# Mutating a nanobody against a Thermococcus LSM protein

The starting design is a 119-residue nanobody modelled against an LSM domain-containing protein from Thermococcus. All structures and binding effects described here are computed estimates that only experiment could confirm.

Target sequence: MGLIQFRRLWGEKVIVERKNRDVVVGTLSGEDGMFIYLENGQLIRENQTIEVPTAIISKKSISMLRVAKNDS

Starting nanobody: QVQLVESGGGLVQPGGSLRLSCAASGSSTDFILWGWYRQAPGEQRESVASMLLSGSTSYADSVKGRFTISRDNAKNTVALQMNSLKPEDTAVYYCHASDLGAKKAEDYWGQGTQVTVSS

The predicted pose of the binder on its target:
Amino acid sequence: MGLIQFRRLWGEKVIVERKNRDVVVGTLSGEDGMFIYLENGQLIRENQTIEVPTAIISKKSISMLRVAKNDS
Amino acid sequence: QVQLVESGGGLVQPGGSLRLSCAASGSSTDFILWGWYRQAPGEQRESVASMLLSGSTSYADSVKGRFTISRDNAKNTVALQMNSLKPEDTAVYYCHASDLGAKKAEDYWGQGTQVTVSS
Repeated sequence: MGLIQFRRLWGEKVIVERKNRDVVVGTLSGEDGMFIYLENGQLIRENQTIEVPTAIISKKSISMLRVAKNDS
Repeated sequence: QVQLVESGGGLVQPGGSLRLSCAASGSSTDFILWGWYRQAPGEQRESVASMLLSGSTSYADSVKGRFTISRDNAKNTVALQMNSLKPEDTAVYYCHASDLGAKKAEDYWGQGTQVTVSS
């Protein structure tokens, strides 16, 4: 997942898997050419969950991004 | 509330195989993280295998090539196929899952199933 634009997903709760296997969940609030920005985030590592009020994620570090939908 | 129930544990000779299964009951069908952990008496609990929402898997070095994690989204289950079992694999095995909650991600654990590898 390189330098793709995610503008249509701004405002959505997303699940981001990073290449190092971290999982970050939060509301996609914006992006620039290199990064995406999540608000009200959580970092999930194995069996630990850490609150991350603002997460800044390099687009090059992303292995998967999808919208979080519990009822789909 | 999500409940996880493990099954498939038991007694097996070295070199044998077992298949553990973990069934989830509740509202979620797509967990963001599945994991298998194990704990022998007097030892710390250790990660054995995990699977991310994407299907990406990871294994402890001690089980690579012998254990395989898999899932069945339709049945809301995860399994651990354990081949070439060794006495060192003797432990209680726990299923773990992380799900999206209303406010934050929630972690769930099963009660555990005993695996004993003994000649």

Numbering runs sequentially along each chain rather than following an antibody scheme. The binder's CDR2 lies against target Glu17 and Arg21, while CDR1 and CDR3 cover a hydrophobic patch of target Ile15, Val25 and Ile44. Binder framework residues Tyr37 and Trp109 rest on Asn47 in a target loop. Each step mutates the reference, the best design so far, and is compared with it.

## CDR2 and the flanking loops

Once S50G and S54A are in the sequence, affinity is predicted to be far lower. In the reference, binder Ser50 hydrogen-bonds to target Arg21, and binder Ser54 bonds to target Glu17 through both backbone and side chain while touching Met64. The variant cannot be placed reliably on the target. Losing two anchoring hydroxyls is a plausible cause, though their separate effects are unknown.

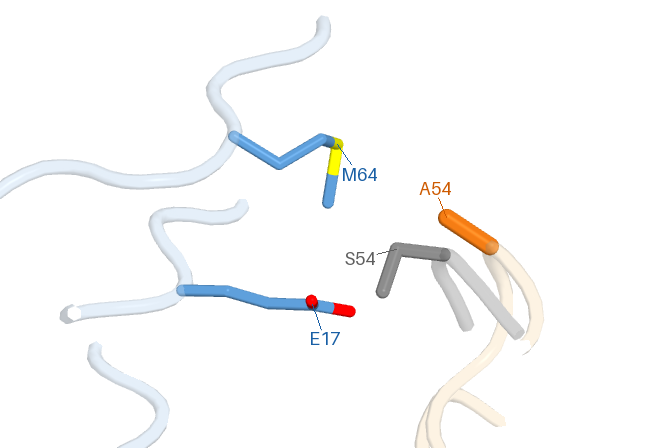
S54A near target Glu17 and Met64, with the variant laid onto the earlier design's pose; close-ups show the old side chain in gray, the new in orange and the target in blue. Each close-up shows one of several predicted models, with close polar atoms joined by dashes; the text counts only contacts that most of the models share.

L33R and A105V together may render the binder more potent at binding the target. In CDR3, Val105 keeps alanine's backbone hydrogen bond to target Gln42 and its contact with Ile44, and adds packing against Val25 and Gln42. In CDR1, Arg33 lies against target Glu46, as leucine did. Fuller coverage of the hydrophobic patch and a positive charge beside an acid could both contribute. This variant becomes the reference.

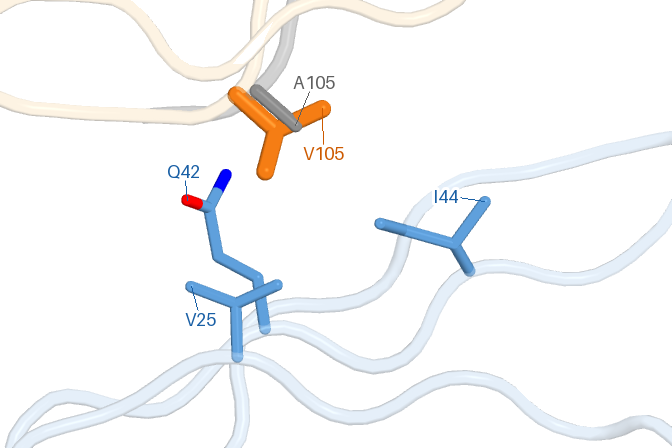
A105V with target Val25, Gln42 and Ile44.

The affinity of the R33Y and S58W variant probably stays level with the reference. Binder Tyr33 keeps the contact with target Glu46 and also reaches Ile44, while Trp58 in CDR2 lies against target Arg21, as serine did. The larger rings bring no evident net benefit, and neither is kept.

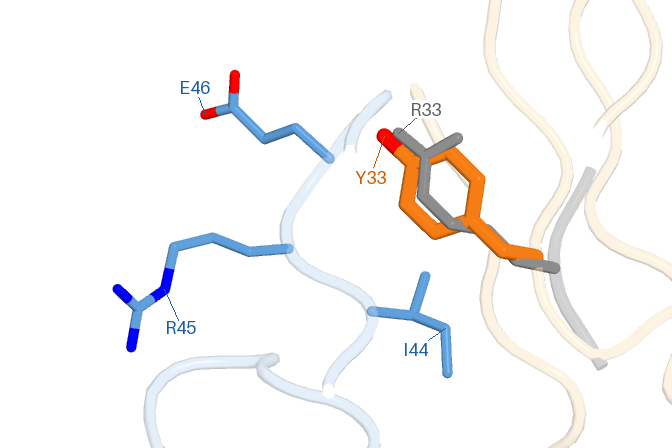
R33Y with target Ile44, Arg45 and Glu46.

With L52F, the modelled grip on the target loosens sharply. Leu52 of CDR2 nestles among target Glu17, Arg21 and Val23, whereas the phenylalanine variant finds no dependable binding position. The rigid ring is probably too bulky for the space that leucine fills.

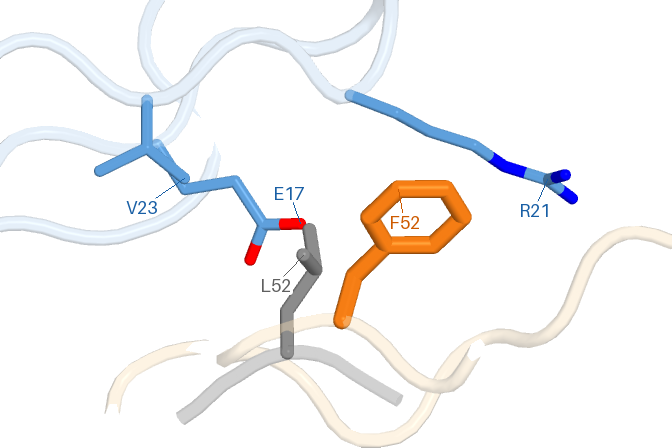
L52F with target Glu17, Arg21 and Val23.

## CDR3 and the margins of the site

D107N probably leaves the binder binding more tightly. Aspartate and asparagine at this CDR3 position both hydrogen-bond to target Thr49, and the changes appear nearby. Binder Arg33 gains a salt bridge and a backbone hydrogen bond with target Glu46, and binder Tyr37 shifts its bond from that residue's backbone to its side chain. Removing a negative charge may let the binder settle closer to this acidic loop. D107N joins the reference.

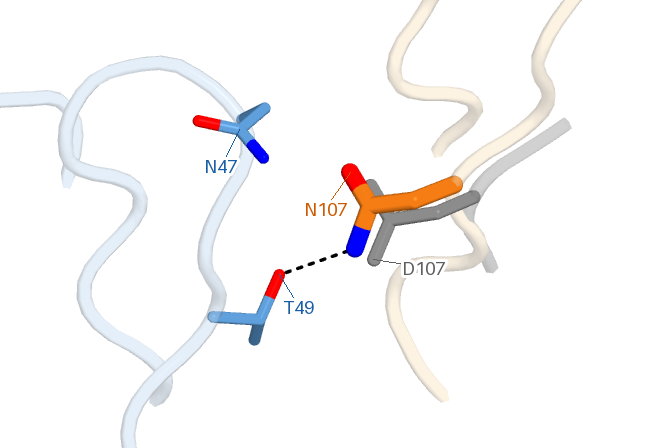
D107N with target Asn47 and Thr49.

Taken on its own, K104N appears binding-neutral in the model. Binder Lys104 only grazes target Gln42. Asparagine sits against it more fully, and neighboring CDR3 residues reach target Lys13, but these peripheral contacts seem to add little. The reference keeps lysine.

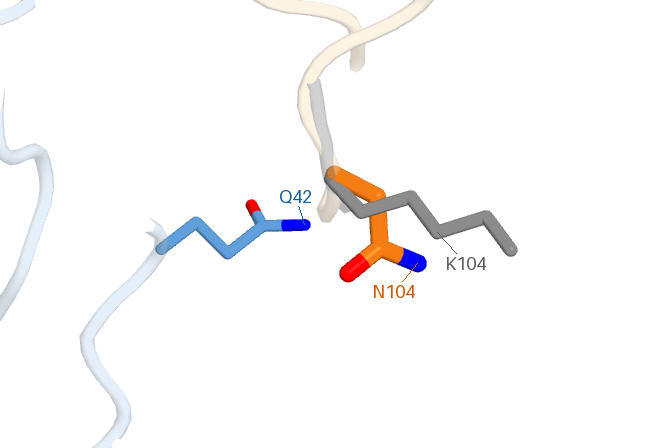
K104N with target Gln42.

Once D30E and S58A are introduced, affinity is expected to be higher. Asp30 in CDR1 has no lasting contact, but glutamate, one methylene longer, forms a salt bridge with target Arg66 and lies against Lys69. Binder Ala58 preserves serine's contact with target Arg21. The new charge pair is the likelier explanation, although this step cannot separate the two mutations. Both are carried forward.

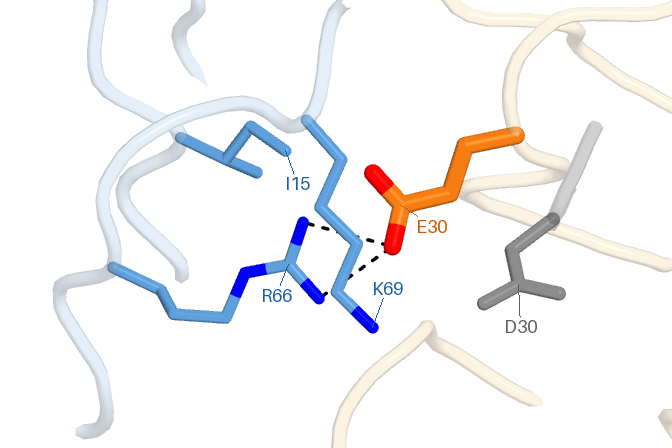
D30E with target Ile15, Arg66 and Lys69.

V105E may render the binder far less potent at binding the target. Glutamate retains the backbone bond to target Gln42 and the contact with Ile44, and even adds a hydrogen bond to Thr49. However, it gives up valine's packing on Val25 and Gln42, and binder Tyr37 and His96 lose hold of target Asn47. Placing a carboxylate on a hydrophobic patch probably costs more than one hydrogen bond repays.

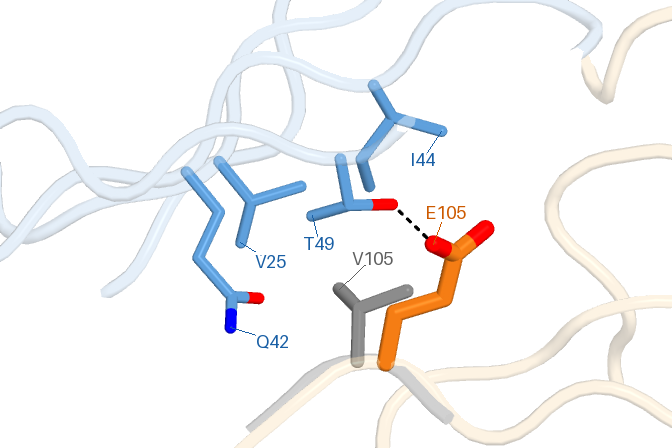
V105E with target Val25, Gln42, Ile44 and Thr49.

## The Glu17 strand and the Glu46 loop

The affinity of the M51F and L52F variant probably sinks far below the reference. Binder Met51 only brushes target Arg21, and Phe51 makes no stable contact. Phe52 still meets target Arg21 and Val23 but leaves Glu17, and hydrogen bonds from binder Ser50 to target Arg21 and from binder Arg33 and Tyr37 to target Glu46 disappear. This agrees with the result for L52F alone.

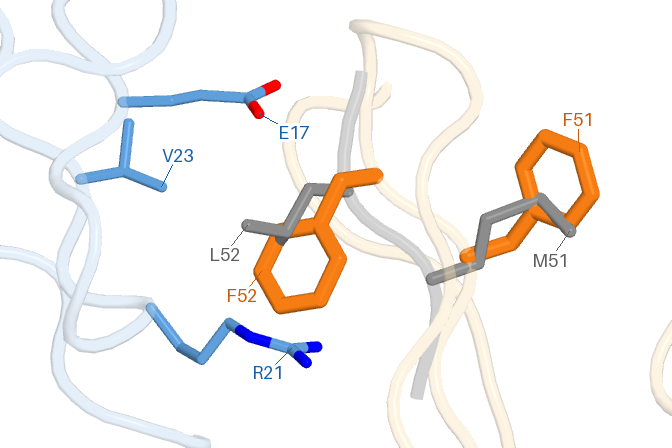
L52F and M51F with target Glu17, Arg21 and Val23.

With I32T and R33M in CDR1, the predicted grip loosens. Binder Ile32 spans target Ile15 and Ile44, whereas the smaller, more polar threonine reaches only Ile15. Met33 touches target Ile44 and Glu46 but cannot form arginine's salt bridge, and framework Tyr37 and Ser47 also lose their bonds to Glu46. Either mutation could account for the decline.

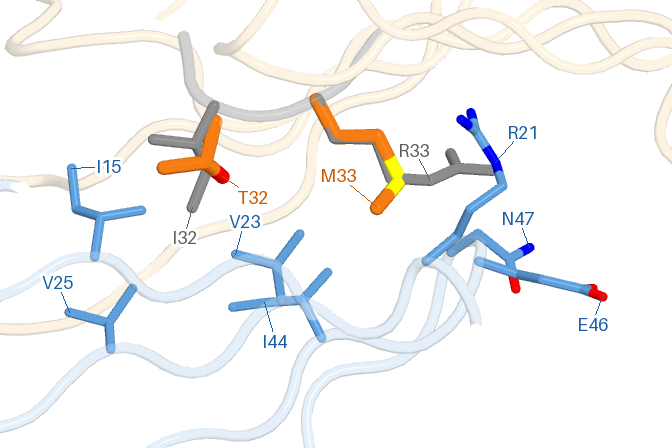
R33M and I32T with target Ile15, Arg21, Val23, Val25, Ile44, Glu46 and Asn47.

L52I and S54M probably leave the binder binding much less tightly. Binder Ile52 meets the same three target residues as leucine. Met54 rests on target Met64 but loses both of serine's bonds to Glu17, and the backbone bond from binder Leu53 to Glu17 goes too. The contacts implicate this broken network, although isoleucine's different branching may share responsibility.

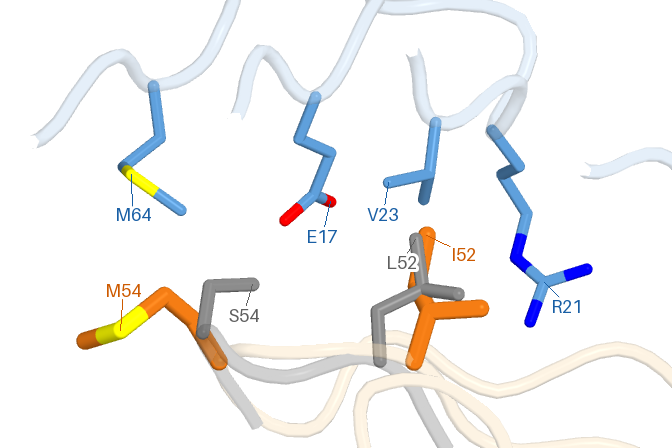
L52I and S54M with target Glu17, Arg21, Val23 and Met64.

Taken together, R33Y and S98G appear to disfavor binding in the model. Tyr33 now has no persistent contact, so the salt bridge to target Glu46 is gone, and binder Tyr37 loses its bonds to target Glu46 and Asn47. In CDR3, Gly98 gives up only a faint contact with target Ile44, though it may make the loop more flexible. The earlier, neutral variant with R33Y faced a reference without that salt bridge, which may explain the difference.

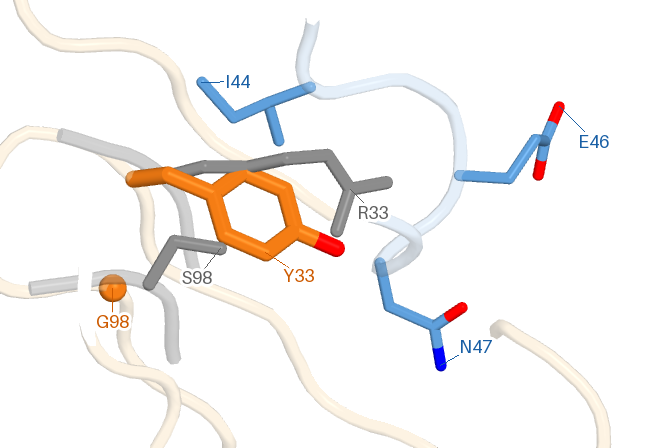
R33Y and S98G with target Ile44, Glu46 and Asn47.

## Thr49, the basic edge and the CDR3 tip

Once V105T and N107L are in place, affinity is predicted to be lower. Binder Thr105 has valine's shape and adds a hydrogen bond to target Gln42, but no longer packs against Val25. Binder Leu107 trades the bond to target Thr49 for packing along Asn47, Gln48 and Thr49, and binder Arg33 loses its salt bridge. The pair seems to put polar and nonpolar groups where each is less useful.

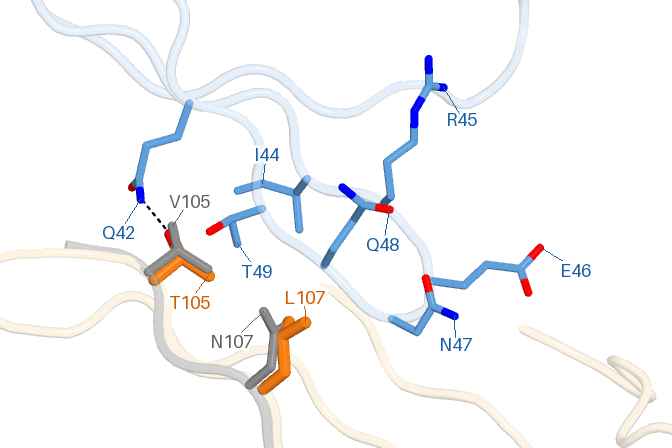
V105T and N107L with target Gln42, Ile44, Arg45, Glu46, Asn47, Gln48 and Thr49.

E30D and N107D, which restore two starting residues, may render the binder less potent at binding. The shorter Asp30 loses the salt bridge to target Arg66 and scarcely reaches Lys69. Asp107 keeps the bond to target Thr49 but brings back a negative charge. The result is consistent with the earlier gains at both positions.

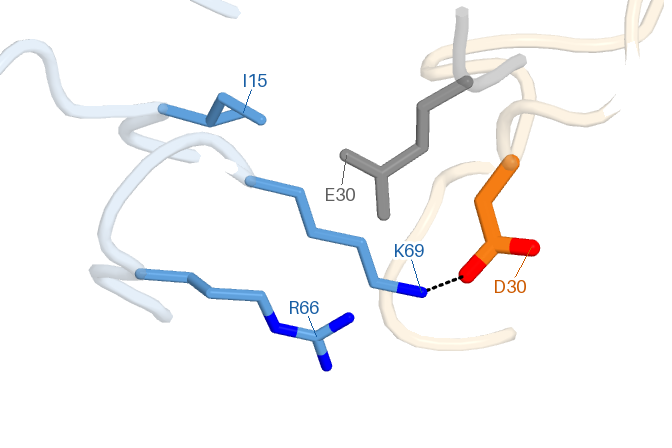
E30D with target Ile15, Arg66 and Lys69.

The G101Y variant's affinity probably stays level with the reference. Gly101 in CDR3 skims target Lys13, and tyrosine merely skims Asp71 instead. A few contacts form elsewhere while binder Leu100 leaves target Ala68. The ring apparently finds little to bury against and is not kept.

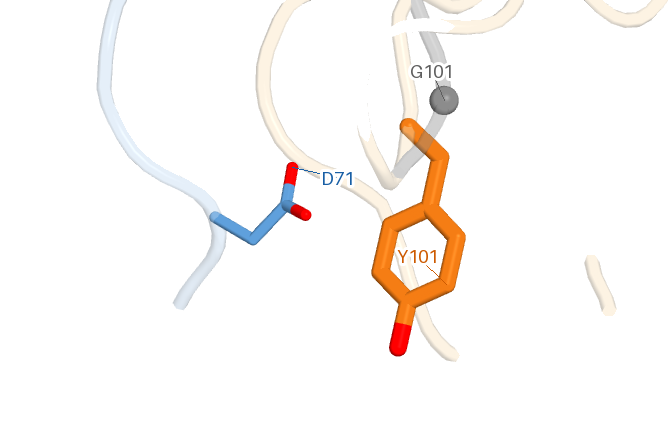
G101Y with target Asp71.

With L52G and N107A, the computed grip loosens greatly. Binder Gly52 abandons leucine's packing on target Arg21 and Val23 and hardly reaches Glu17, while binder Ala107 cannot bond to target Thr49. Both mutations remove established contacts, so the loss cannot be assigned to one.

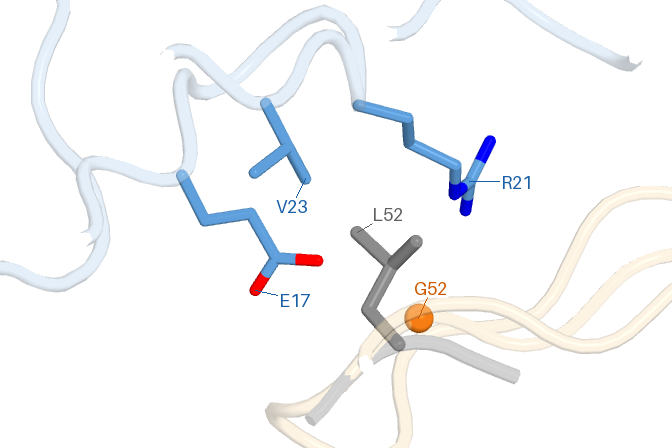
L52G with target Glu17, Arg21 and Val23.

K104S probably leaves the binder binding just as tightly. Serine, like lysine, makes only glancing contact with target Gln42, which again suggests a tolerant position. The reference is unchanged.

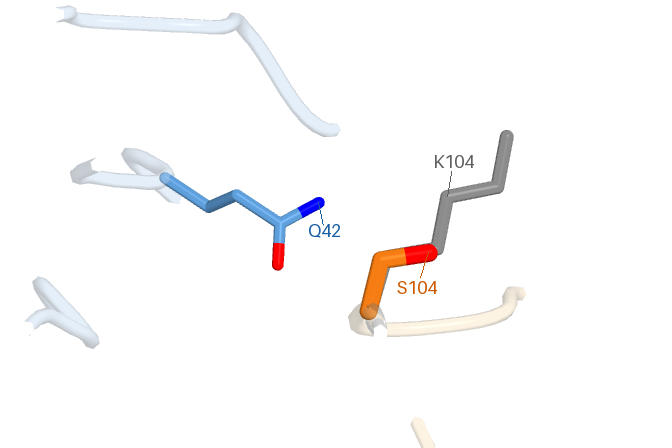
K104S with target Gln42.

## The interface as a whole

The best design carries D30E, L33R, S58A, A105V and D107N. It is predicted to bind far better than the starting nanobody, and its interface is modelled with confidence.

Final nanobody: QVQLVESGGGLVQPGGSLRLSCAASGSSTEFIRWGWYRQAPGEQRESVASMLLSGSTAYADSVKGRFTISRDNAKNTVALQMNSLKPEDTAVYYCHASDLGAKKVENYWGQGTQVTVSS

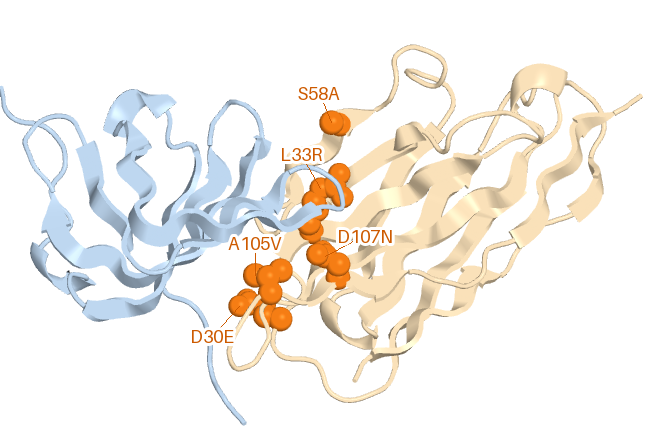
The final complex, with the target in pale blue, the binder in pale orange and the side chains that differ from the start as orange spheres.

The predictions favor a closely fitted CDR2, with small hydroxyl side chains at binder positions 50 and 54 for target Arg21 and Glu17, and leucine at 52. Every variant that changes one of these fares far worse, although only L52F is tested alone. The hydrophobic patch of target Ile15, Val25 and Ile44 appears to want aliphatic partners, here binder Ile32, Leu100 and Val105.

Around this core, the predictions favor matched polar groups: arginine at binder position 33 for target Glu46, a glutamate at 30 long enough to reach target Arg66, and a neutral amide at 107 for target Thr49. Binder positions 58, 101 and 104 look tolerant of the substitutions tried. The changes to avoid are an aromatic ring at 52, a negative charge at 105 or 107, and mutations that disrupt the hydrogen bonds around target Glu17 or Glu46.